The target is dUTP diphosphatase.

Target sequence: MEPLKIKIKKTHDQARLPLITQGNACFDFYALEDTEIRSMHKGPATLVRTGLAFEIPEGYHMKLFMRSSYGAKKKIFLANCVGIIDSSYRGEVRGIFKAATGRDSTKWIRAGERFMQGLIERNIPVEFEEADKLSQTDRGEGGFGSTGE

Starting nanobody, numbered sequentially along the chain: QVQLQESGGGLVQAGGSLRLSCAASGGTFSNLDMAWFRQAPGKAREFAAGISSFGETIDYEDSVKGRFTISRDNAKNTMYLQMNSLKPEDTAVYYCAAIDAFAMKSLRPEENLNYWGKGTQVTVSS

The predicted pose of the binder on its target:
């Protein structure tokens, strides 16, 4: 399978292209600059810059996730849970972070730190058809355990 | 609440220049991606120019490219549109618009913009 080619533009001289590790589902973003992450108790989320803009092909989107270690060990989380970058967006990709700390605690994401990960997926077009009833299945209205152990 | 106020509109002869300003209040200016839209008489409101929150990305509608220059001064909470080589076709109400930079949405569809000024009239006479 040929890799999907995606044009990337650096919006800042110090930006680094994302790290692609063979076998990993996500590529890793580097932080453009030292950024102090605001406590969730102090106001709006903090923007963490990548210095990168993407030309995502029509019919695709990019999802953005926090790194697993950030929630568990650094008490830093992506405030929108999952970022969605549409194919028409040409602006800088940014992480939206809060720190799960007390009002006076400070957390940082440092320049060059891998702070966020992303992946590319196809859009699946949908059309909704309203219905009065749905087809029956073994798990229909019964949920887990409706068929026994 | 973000509030946007345009100024600098007026009457100008073809070939002339105007500079529009958009002052923002009630929020954090550096967290806004911003745009100018315009609405000619009898026409839909259309994207003219856009600028990202730190000015790192700038976009122009084709008919104004090379003649209009969008800029911002985050210290003054103000966005600008320098309009040169004005044509009668540039006659429109010009609107300042913005969205929180957190959304990471294209500025071209007007439905993506959440904050709007009341507009300022620009009239270009032949």
């Amino acid at each position: 399978m040929e890799p999907l080619k995606i044009k990337i533009k650096k919006t800042h001289d110090q930006a680094r292209l994302p790290l692609i590790t063979q076998g990993n589902a996500c590529f890793d973003f580097y932080a453009l600059e030292d950024t102090e992450i605001r406590s969730m108790h102090k106001g709006p989320a903090t923007l963490v810059r990548t210095g990168l803009a993407f030309e995502i092909p029509e019919g695709y989107h990019m999802k953005l996730f926090m790194r697993s270690s950030y929630g568990a060990k650094k008490k830093i989380f992506l405030a929108n849970c999952v970022g969605i970058i549409d194919s028409s967006y040409r602006g800088e990709v940014r992480g939206i972070f809060k720190a799960a700390t007390g009002r006076d605690s400070t957390k940082w994401i440092r320049a060059g730190e891998r702070f966020m990960q992303g992946l590319i997926e196809r859009n699946i077009p949908v059309e909704f058809e309203e219905a009065d009833k749905l087809s029956q299945t073994d798990r229909g209205e019964g949920g887990f355990g409706s068929t026994g152990e | 609440q973000v509030q946007l106020q345009e100024s600098g509109g007026g009457l100008v002869q073809a070939g002339g220049s105007l500079r529009l300003s958009c002052a923002a209040s009630g929020g954090t200016f550096s967290n806004l991606d911003m745009a100018w839209f315009r609405q000619a008489p009898g026409k839909a409101r259309e994207f003219a120019a856009g600028i990202s929150s730190f000015g790192e990305t700038i976009d122009y509608e084709d008919s104004v490219k090379g003649r209009f220059t969008i800029s911002r001064d985050n210290a003054k909470n103000t966005m600008y549109l320098q309009m040169n080589s004005l044509k009668p076709e540039d006659t429109a109400v010009y609107y300042c618009a913005a969205i929180d930079a957190f959304a990471m949405k294209s500025l071209r569809p007007e439905e993506n913009l959440n904050y709007w000024g009341k507009g300022t009239q620009v009239t270009v006479s032949s």

None of these binders was made or assayed, so every structure and binding effect described here is a prediction.

## Variant 1: D33I+E56Q+F102I

In the starting nanobody, D33 in CDR1 and E56 in CDR2 both formed salt bridges with target R94, while F102 in CDR3 rested against target I96. Replacing all three was predicted to weaken binding greatly. No reliable pose emerged. Removing both acidic partners of R94 is a plausible cause, although the mutations' effects could not be separated.

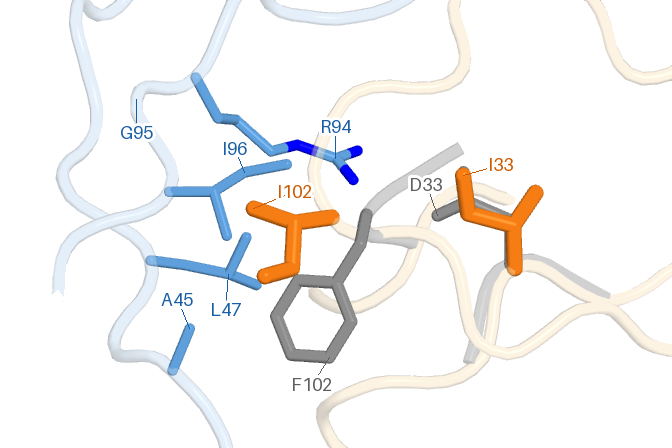
F102I and D33I overlaid on the starting pose near target L47, R94 and I96, with old side chains gray, new ones orange and target residues blue. Each close-up shows one of several predicted models, with close polar atoms joined by dashes; some don't hold up in repeat predictions, and the text doesn't count them.

## Variant 2: S53V

Binder S53, in CDR2, only grazed target R94. With valine there, the nanobody was predicted to bind more tightly, and this became the working design. V53 made only light contact with target L47 and R94, but its neighbor F54 now packed against L47. The branched side chain may have helped by settling the loop against this hydrophobic spot.

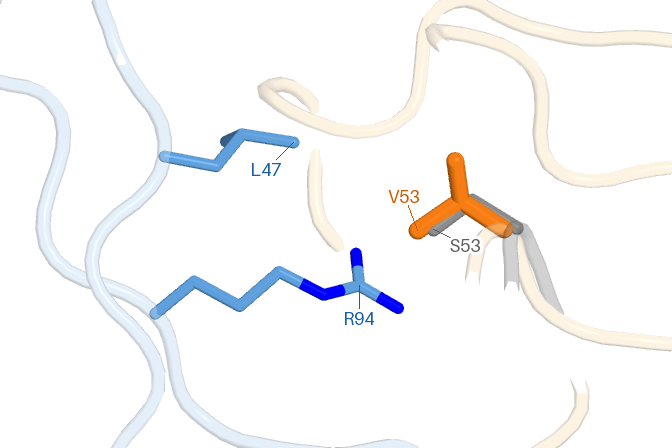
S53V beside target L47 and R94.

## Variant 3: N31I

Binder N31, in CDR1, brushed target P44. Isoleucine left predicted binding essentially unchanged and was not kept. I31 did pack against P44, a reasonable match of nonpolar groups, but the added contact apparently brought little net benefit.

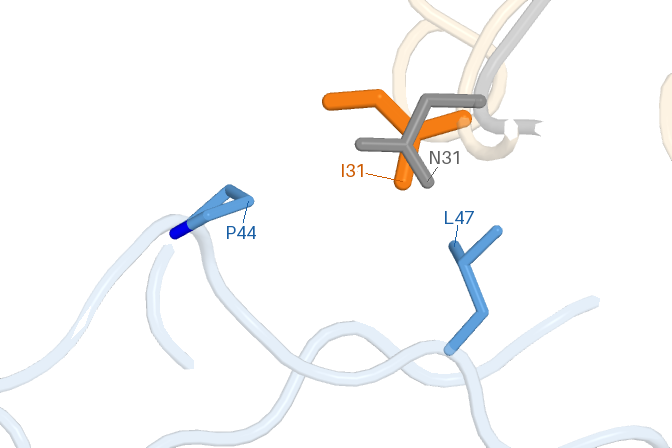
N31I near target P44 and L47.

## Variant 4: T57S

Binder T57, in CDR2, lay against target G91. Trimming it to serine was predicted to weaken binding. S57 lost that packing and only skimmed target T11 and E92. Threonine's methyl group probably filled space over the glycine, whose lack of a side chain permits a close approach.

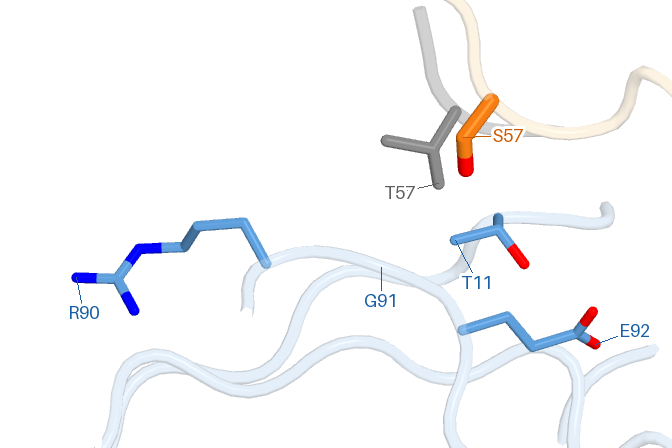
T57S with target T11, G91 and E92.

## Variant 5: E56D+A103K+S106P

Binder E56 packed against target T11 and E92 as well as pairing with R94. In CDR3, A103 had no lasting contact, and S106 lightly touched target S88 and Y89. The triple variant was predicted to bind much more weakly and could not be placed with confidence. A shorter acid might fall short of R94, and proline might distort CDR3, but neither mutation was isolated.

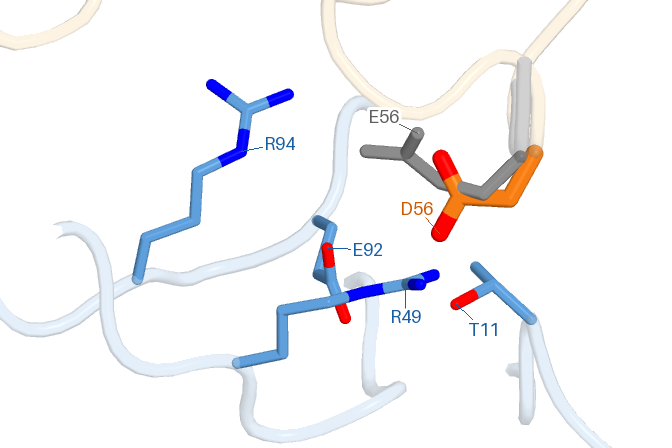
E56D overlaid on the working design's pose, near target T11, E92 and R94.

## Variant 6: N31F+F54M+M104K

Binder N31 grazed target P44, F54 in CDR2 lay against target L47 and R49, and M104 in CDR3 nestled among target I85, Y89, V93 and R94. Together, the mutations were predicted to weaken binding severely. There was no dependable pose to inspect. Lysine at 104 is one suspect, since it would bring a positive charge into largely nonpolar surroundings beside an arginine.

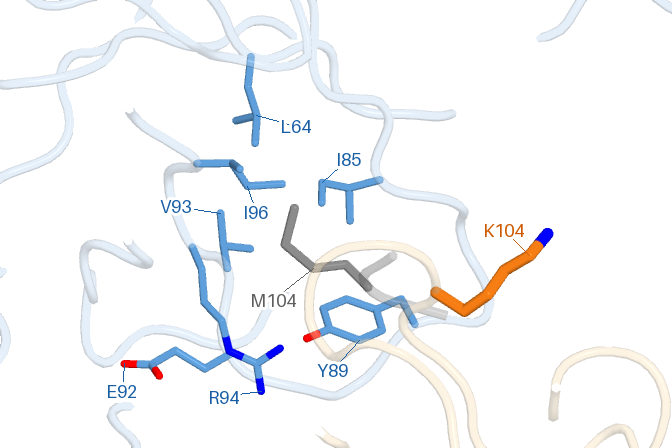
M104K superimposed on the working design's pose, among target I85, Y89, V93 and R94.

## Variant 7: D33T

This mutation changed only binder D33, a salt-bridge partner of target R94. The variant was predicted to bind more weakly. T33 retained just a glancing contact with R94, suggesting that a neutral hydroxyl could not stand in for the charged carboxylate.

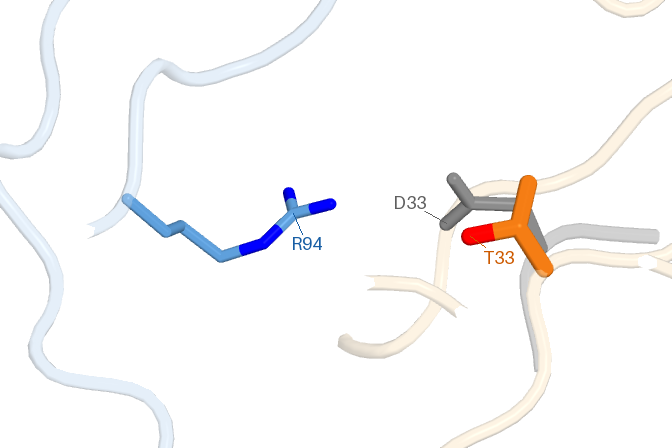
D33T next to target R94.

## Variant 8: S52G+E56R+F102K

In CDR2, S52 brushed target R94 and E56 paired with it, while F102 in CDR3 covered target L47 and I96. This combination was predicted to bind far more weakly, and its position on the target was uncertain. Arginine at 56 would be expected to repel R94, and lysine is a poor substitute for a ring on a hydrophobic patch. Glycine may also have loosened the loop.

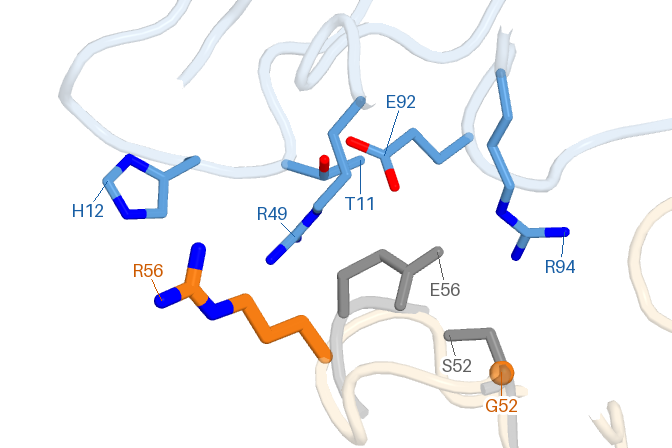
E56R and S52G laid over the working design's pose, near target R49, E92 and R94.

## Variant 9: S52F+T57S+F102Q

Binder S52 lay at the edge of target R94, T57 against target G91, and F102 against target L47 and I96. Changing them together was predicted to weaken binding sharply. No convincing pose was found. T57S had already been unfavorable alone, and crowding at 52 or the loss of aromatic packing at 102 may have added to the cost.

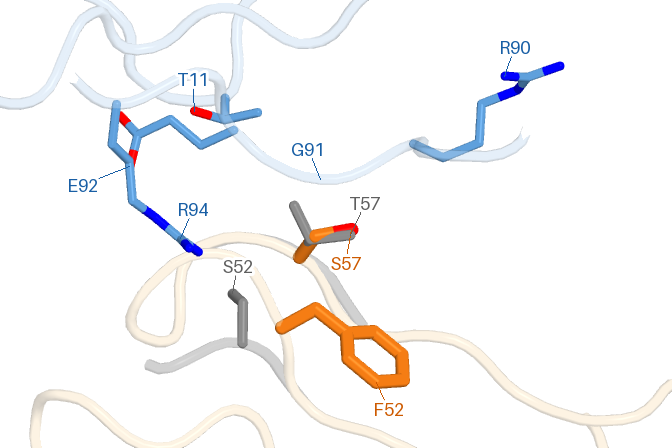
T57S and S52F overlaid on the working design's pose, beside target G91, E92 and R94.

## Variant 10: F54L+E56S+F102D

Binder F54 and F102 both leaned on target L47, and E56 formed a salt bridge with target R94. The variant was predicted to bind much more weakly. Its pose was too uncertain to assign contacts, but giving up two rings and a charge pair at once probably removed too much support.

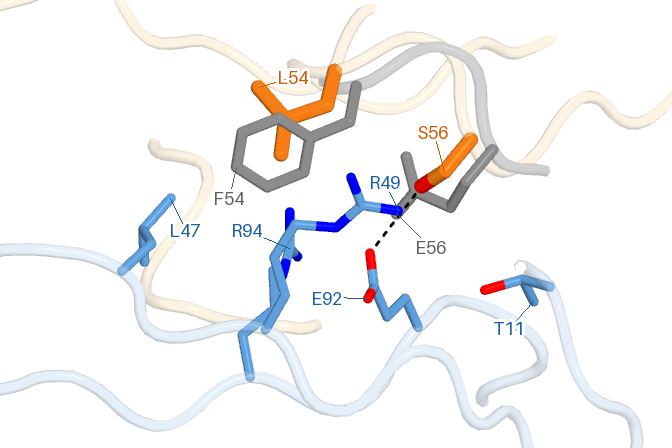
E56S and F54L with target L47, R49, E92 and R94.

## Variant 11: N31L

Leucine replaced binder N31, which had only marginal contact with target P44. Predicted binding stayed about the same, so the working design kept its asparagine. L31 packed against both P44 and L47 of the target. As with isoleucine, more nonpolar contact here was not enough by itself.

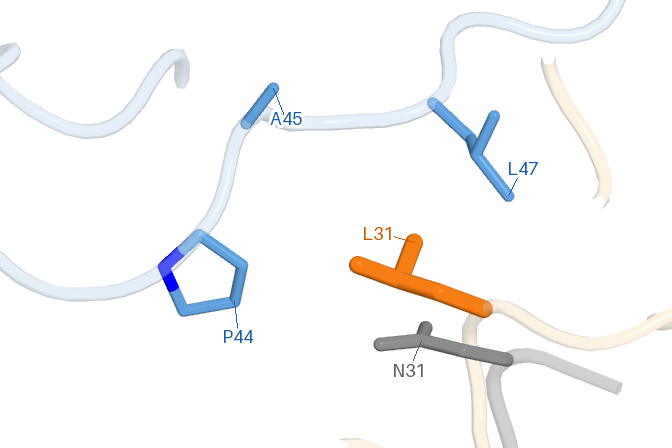
N31L beside target P44, A45 and L47.

## Variant 12: D33E+A101D+M104N

All three binder residues met target R94: D33 through a salt bridge, A101 in CDR3 through a backbone hydrogen bond, and M104 through packing that extended to target I85, Y89 and V93. The mutations were predicted to weaken binding greatly, leaving no trustworthy pose. Short, polar asparagine would probably fill methionine's place poorly, and the new acids may not have fitted around R94 despite their complementary charge.

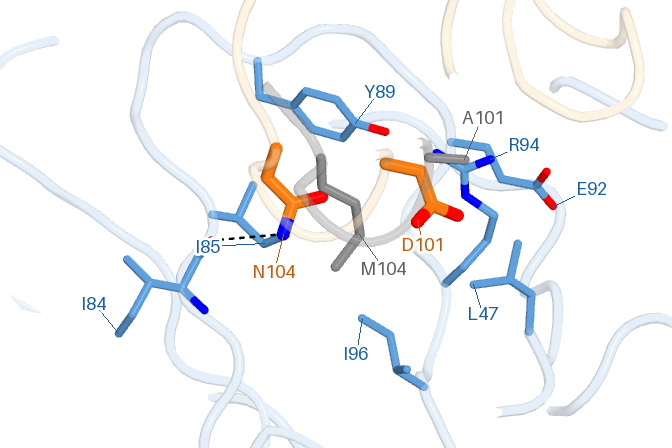
M104N and A101D near target I85, Y89, R94 and I96.

## Variant 13: D33N+V53I+F102Y

Binder D33 paired with target R94, V53 lightly touched target L47 and R94, and F102 lay over target L47 and I96. With all three changed, the nanobody was predicted to bind far more weakly.

N33 only grazed R94, I53 only grazed L47, and Y102 packed against I96 alone. Elsewhere, binder F54 lost its packing with L47, E56 its packing with target E92, and A101 its hydrogen bond to R94. Loss of the salt bridge may have unsettled the wider interface, though this variant alone could not show that.

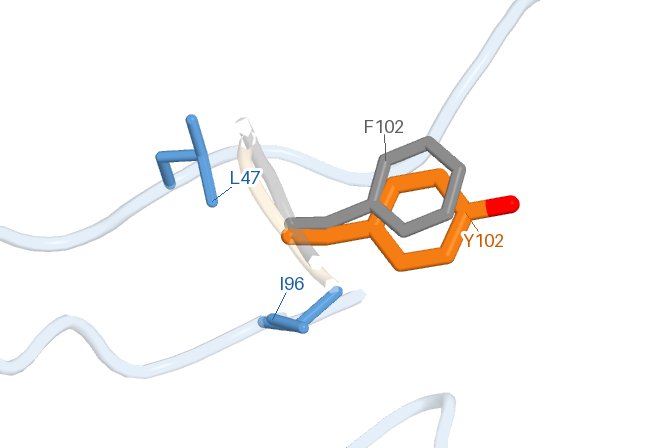
F102Y with target L47 and I96.

## Variant 14: D33N

Here binder D33, the partner of target R94, became an amide of nearly the same shape. This single mutation was predicted to weaken binding greatly. N33 kept only faint contact with R94, and new packing of binder F54 against that arginine did not compensate. Together with D33T, this pointed to charge as the important property at 33. The contacts did not explain why asparagine fared worse than threonine.

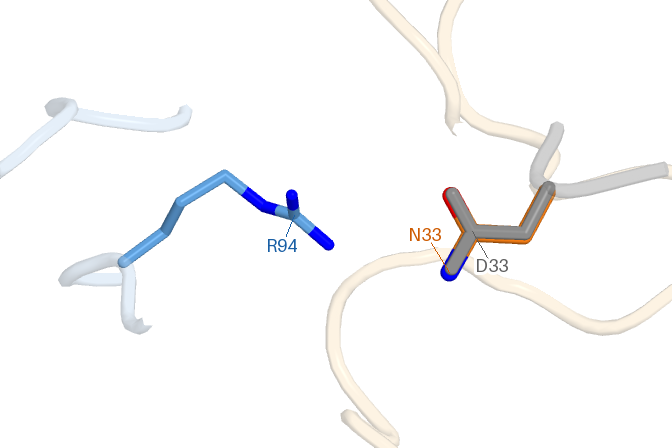
D33N beside target R94.

## Variant 15: S30R+N31L+F102Y

In CDR1, S30 had no steady contact and N31 brushed target P44, while F102 in CDR3 packed against target L47 and I96. The combination was predicted to strengthen binding, and all three mutations joined S53V in the working design.

R30 still made no lasting contact, and L31 packed against P44 and L47. Y102 preserved the ring's contacts, added packing with target A45 and formed a hydrogen bond to the A45 backbone. Since N31L alone had made little difference, the tyrosine hydroxyl is an attractive explanation. However, F102Y was never tried alone and made no such bond in variant 13, so the gain can be assigned only to the set.

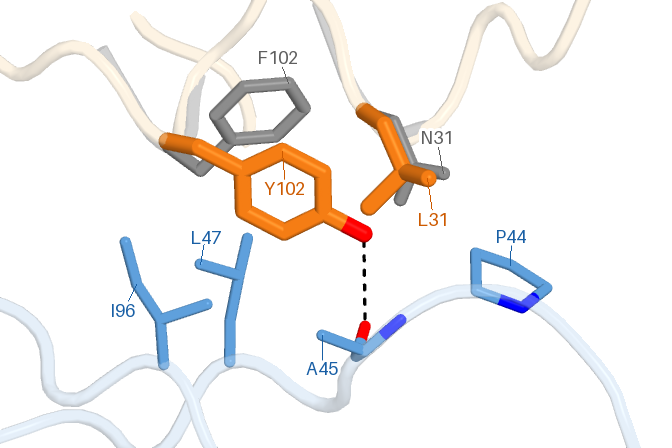
F102Y and N31L with target P44, A45, L47 and I96.

## Variant 16: D33G+Y102W+S106Y

Binder D33 held target R94, Y102 engaged target A45, L47 and I96, and S106 sat against target S88. This variant was predicted to bind much more weakly than the new working design, and no clear pose emerged. Glycine cannot form the salt bridge and tryptophan lacks tyrosine's hydroxyl, either of which could have contributed. The bulkier CDR3 residues may also have crowded the target.

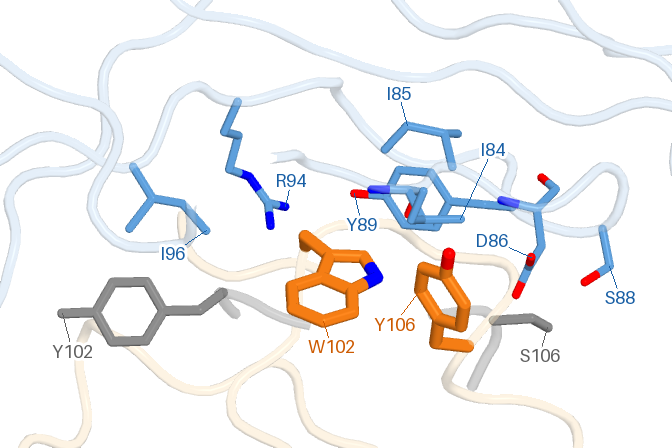
Y102W and S106Y superimposed on the working design's pose, near target S88, Y89 and I96.

## Variant 17: F54S

The ring of binder F54 rested on target L47 and R49. Reducing it to serine was predicted to weaken binding severely. S54 had no stable contact, and binder E56 gained a salt bridge with R49 while losing its packing against target T11 and E92. The ring therefore seemed both to supply packing and to help position the rest of CDR2.

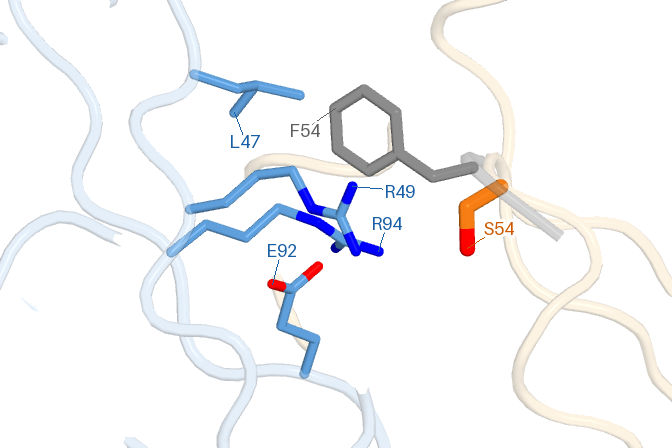
F54S near target L47, R49, E92 and R94.

## Variant 18: E56K

Binder E56 packed against target T11 and E92 in a setting of mixed charge, close to the acidic E92 yet paired with the basic R94. With lysine there, the nanobody was predicted to bind far more weakly. K56 merely brushed target R49, although binder F54 gained packing against R94. The lost salt bridge and packing probably outweighed any relief from repulsion by E92.

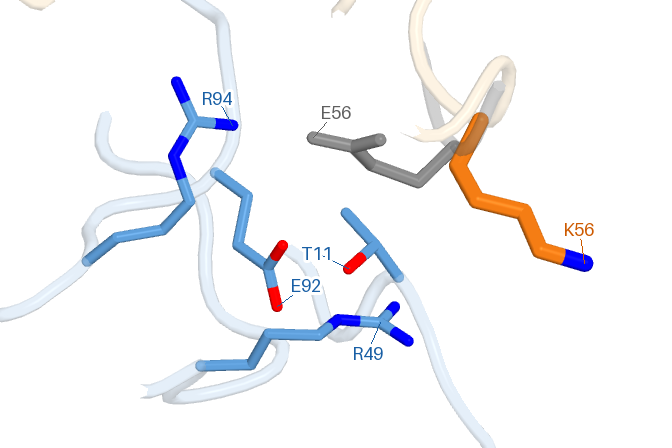
E56K among target T11, R49, E92 and R94.

## The resulting design

The best design was variant 15, carrying S30R+N31L+S53V+F102Y relative to the start. It was predicted to bind much more tightly than the starting nanobody, with moderate confidence in the modelled interface.

Final sequence: QVQLQESGGGLVQAGGSLRLSCAASGGTFRLLDMAWFRQAPGKAREFAAGISVFGETIDYEDSVKGRFTISRDNAKNTMYLQMNSLKPEDTAVYYCAAIDAYAMKSLRPEENLNYWGKGTQVTVSS

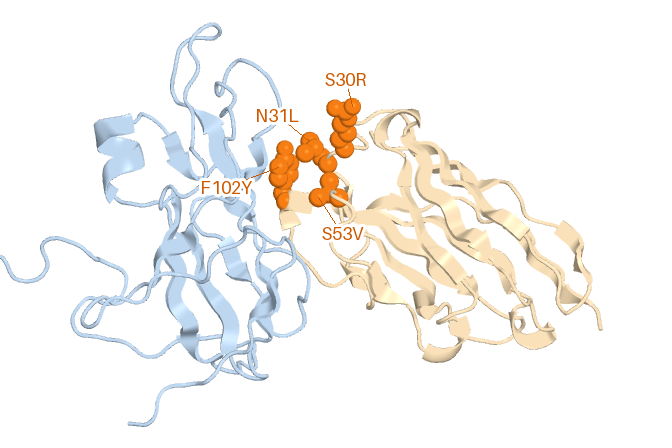
The whole final complex, with the target pale blue, the binder pale orange and side chains that differ from the start as orange spheres.

## What this target wants from a binder

The predictions favor acidic side chains around target R94, namely aspartate at binder position 33 and glutamate at 56, accompanied by a backbone hydrogen bond from A101. They also favor aromatic packing around target L47. Binder F54 spans L47 and R49, while Y102 covers L47 and I96 and can reach the backbone of target A45. In CDR2, valine is preferred to serine at 53, and threonine to serine at 57. An aliphatic residue at 31 fits against target P44 but offers no clear predicted gain alone.

The rest of the modelled interface comes from CDR3, with hydrophobic M104 among target I85, Y89 and V93, basic K105 paired with target D86, and small S106 against target S88. Keeping these is sensible, although no single mutation tested them.

The clearest things to avoid are neutralizing binder D33, reversing the charge of E56 and shrinking F54 to a small polar residue. The predictions also disfavor charged or amide side chains at 102 and 104, though that evidence comes only from combined mutations.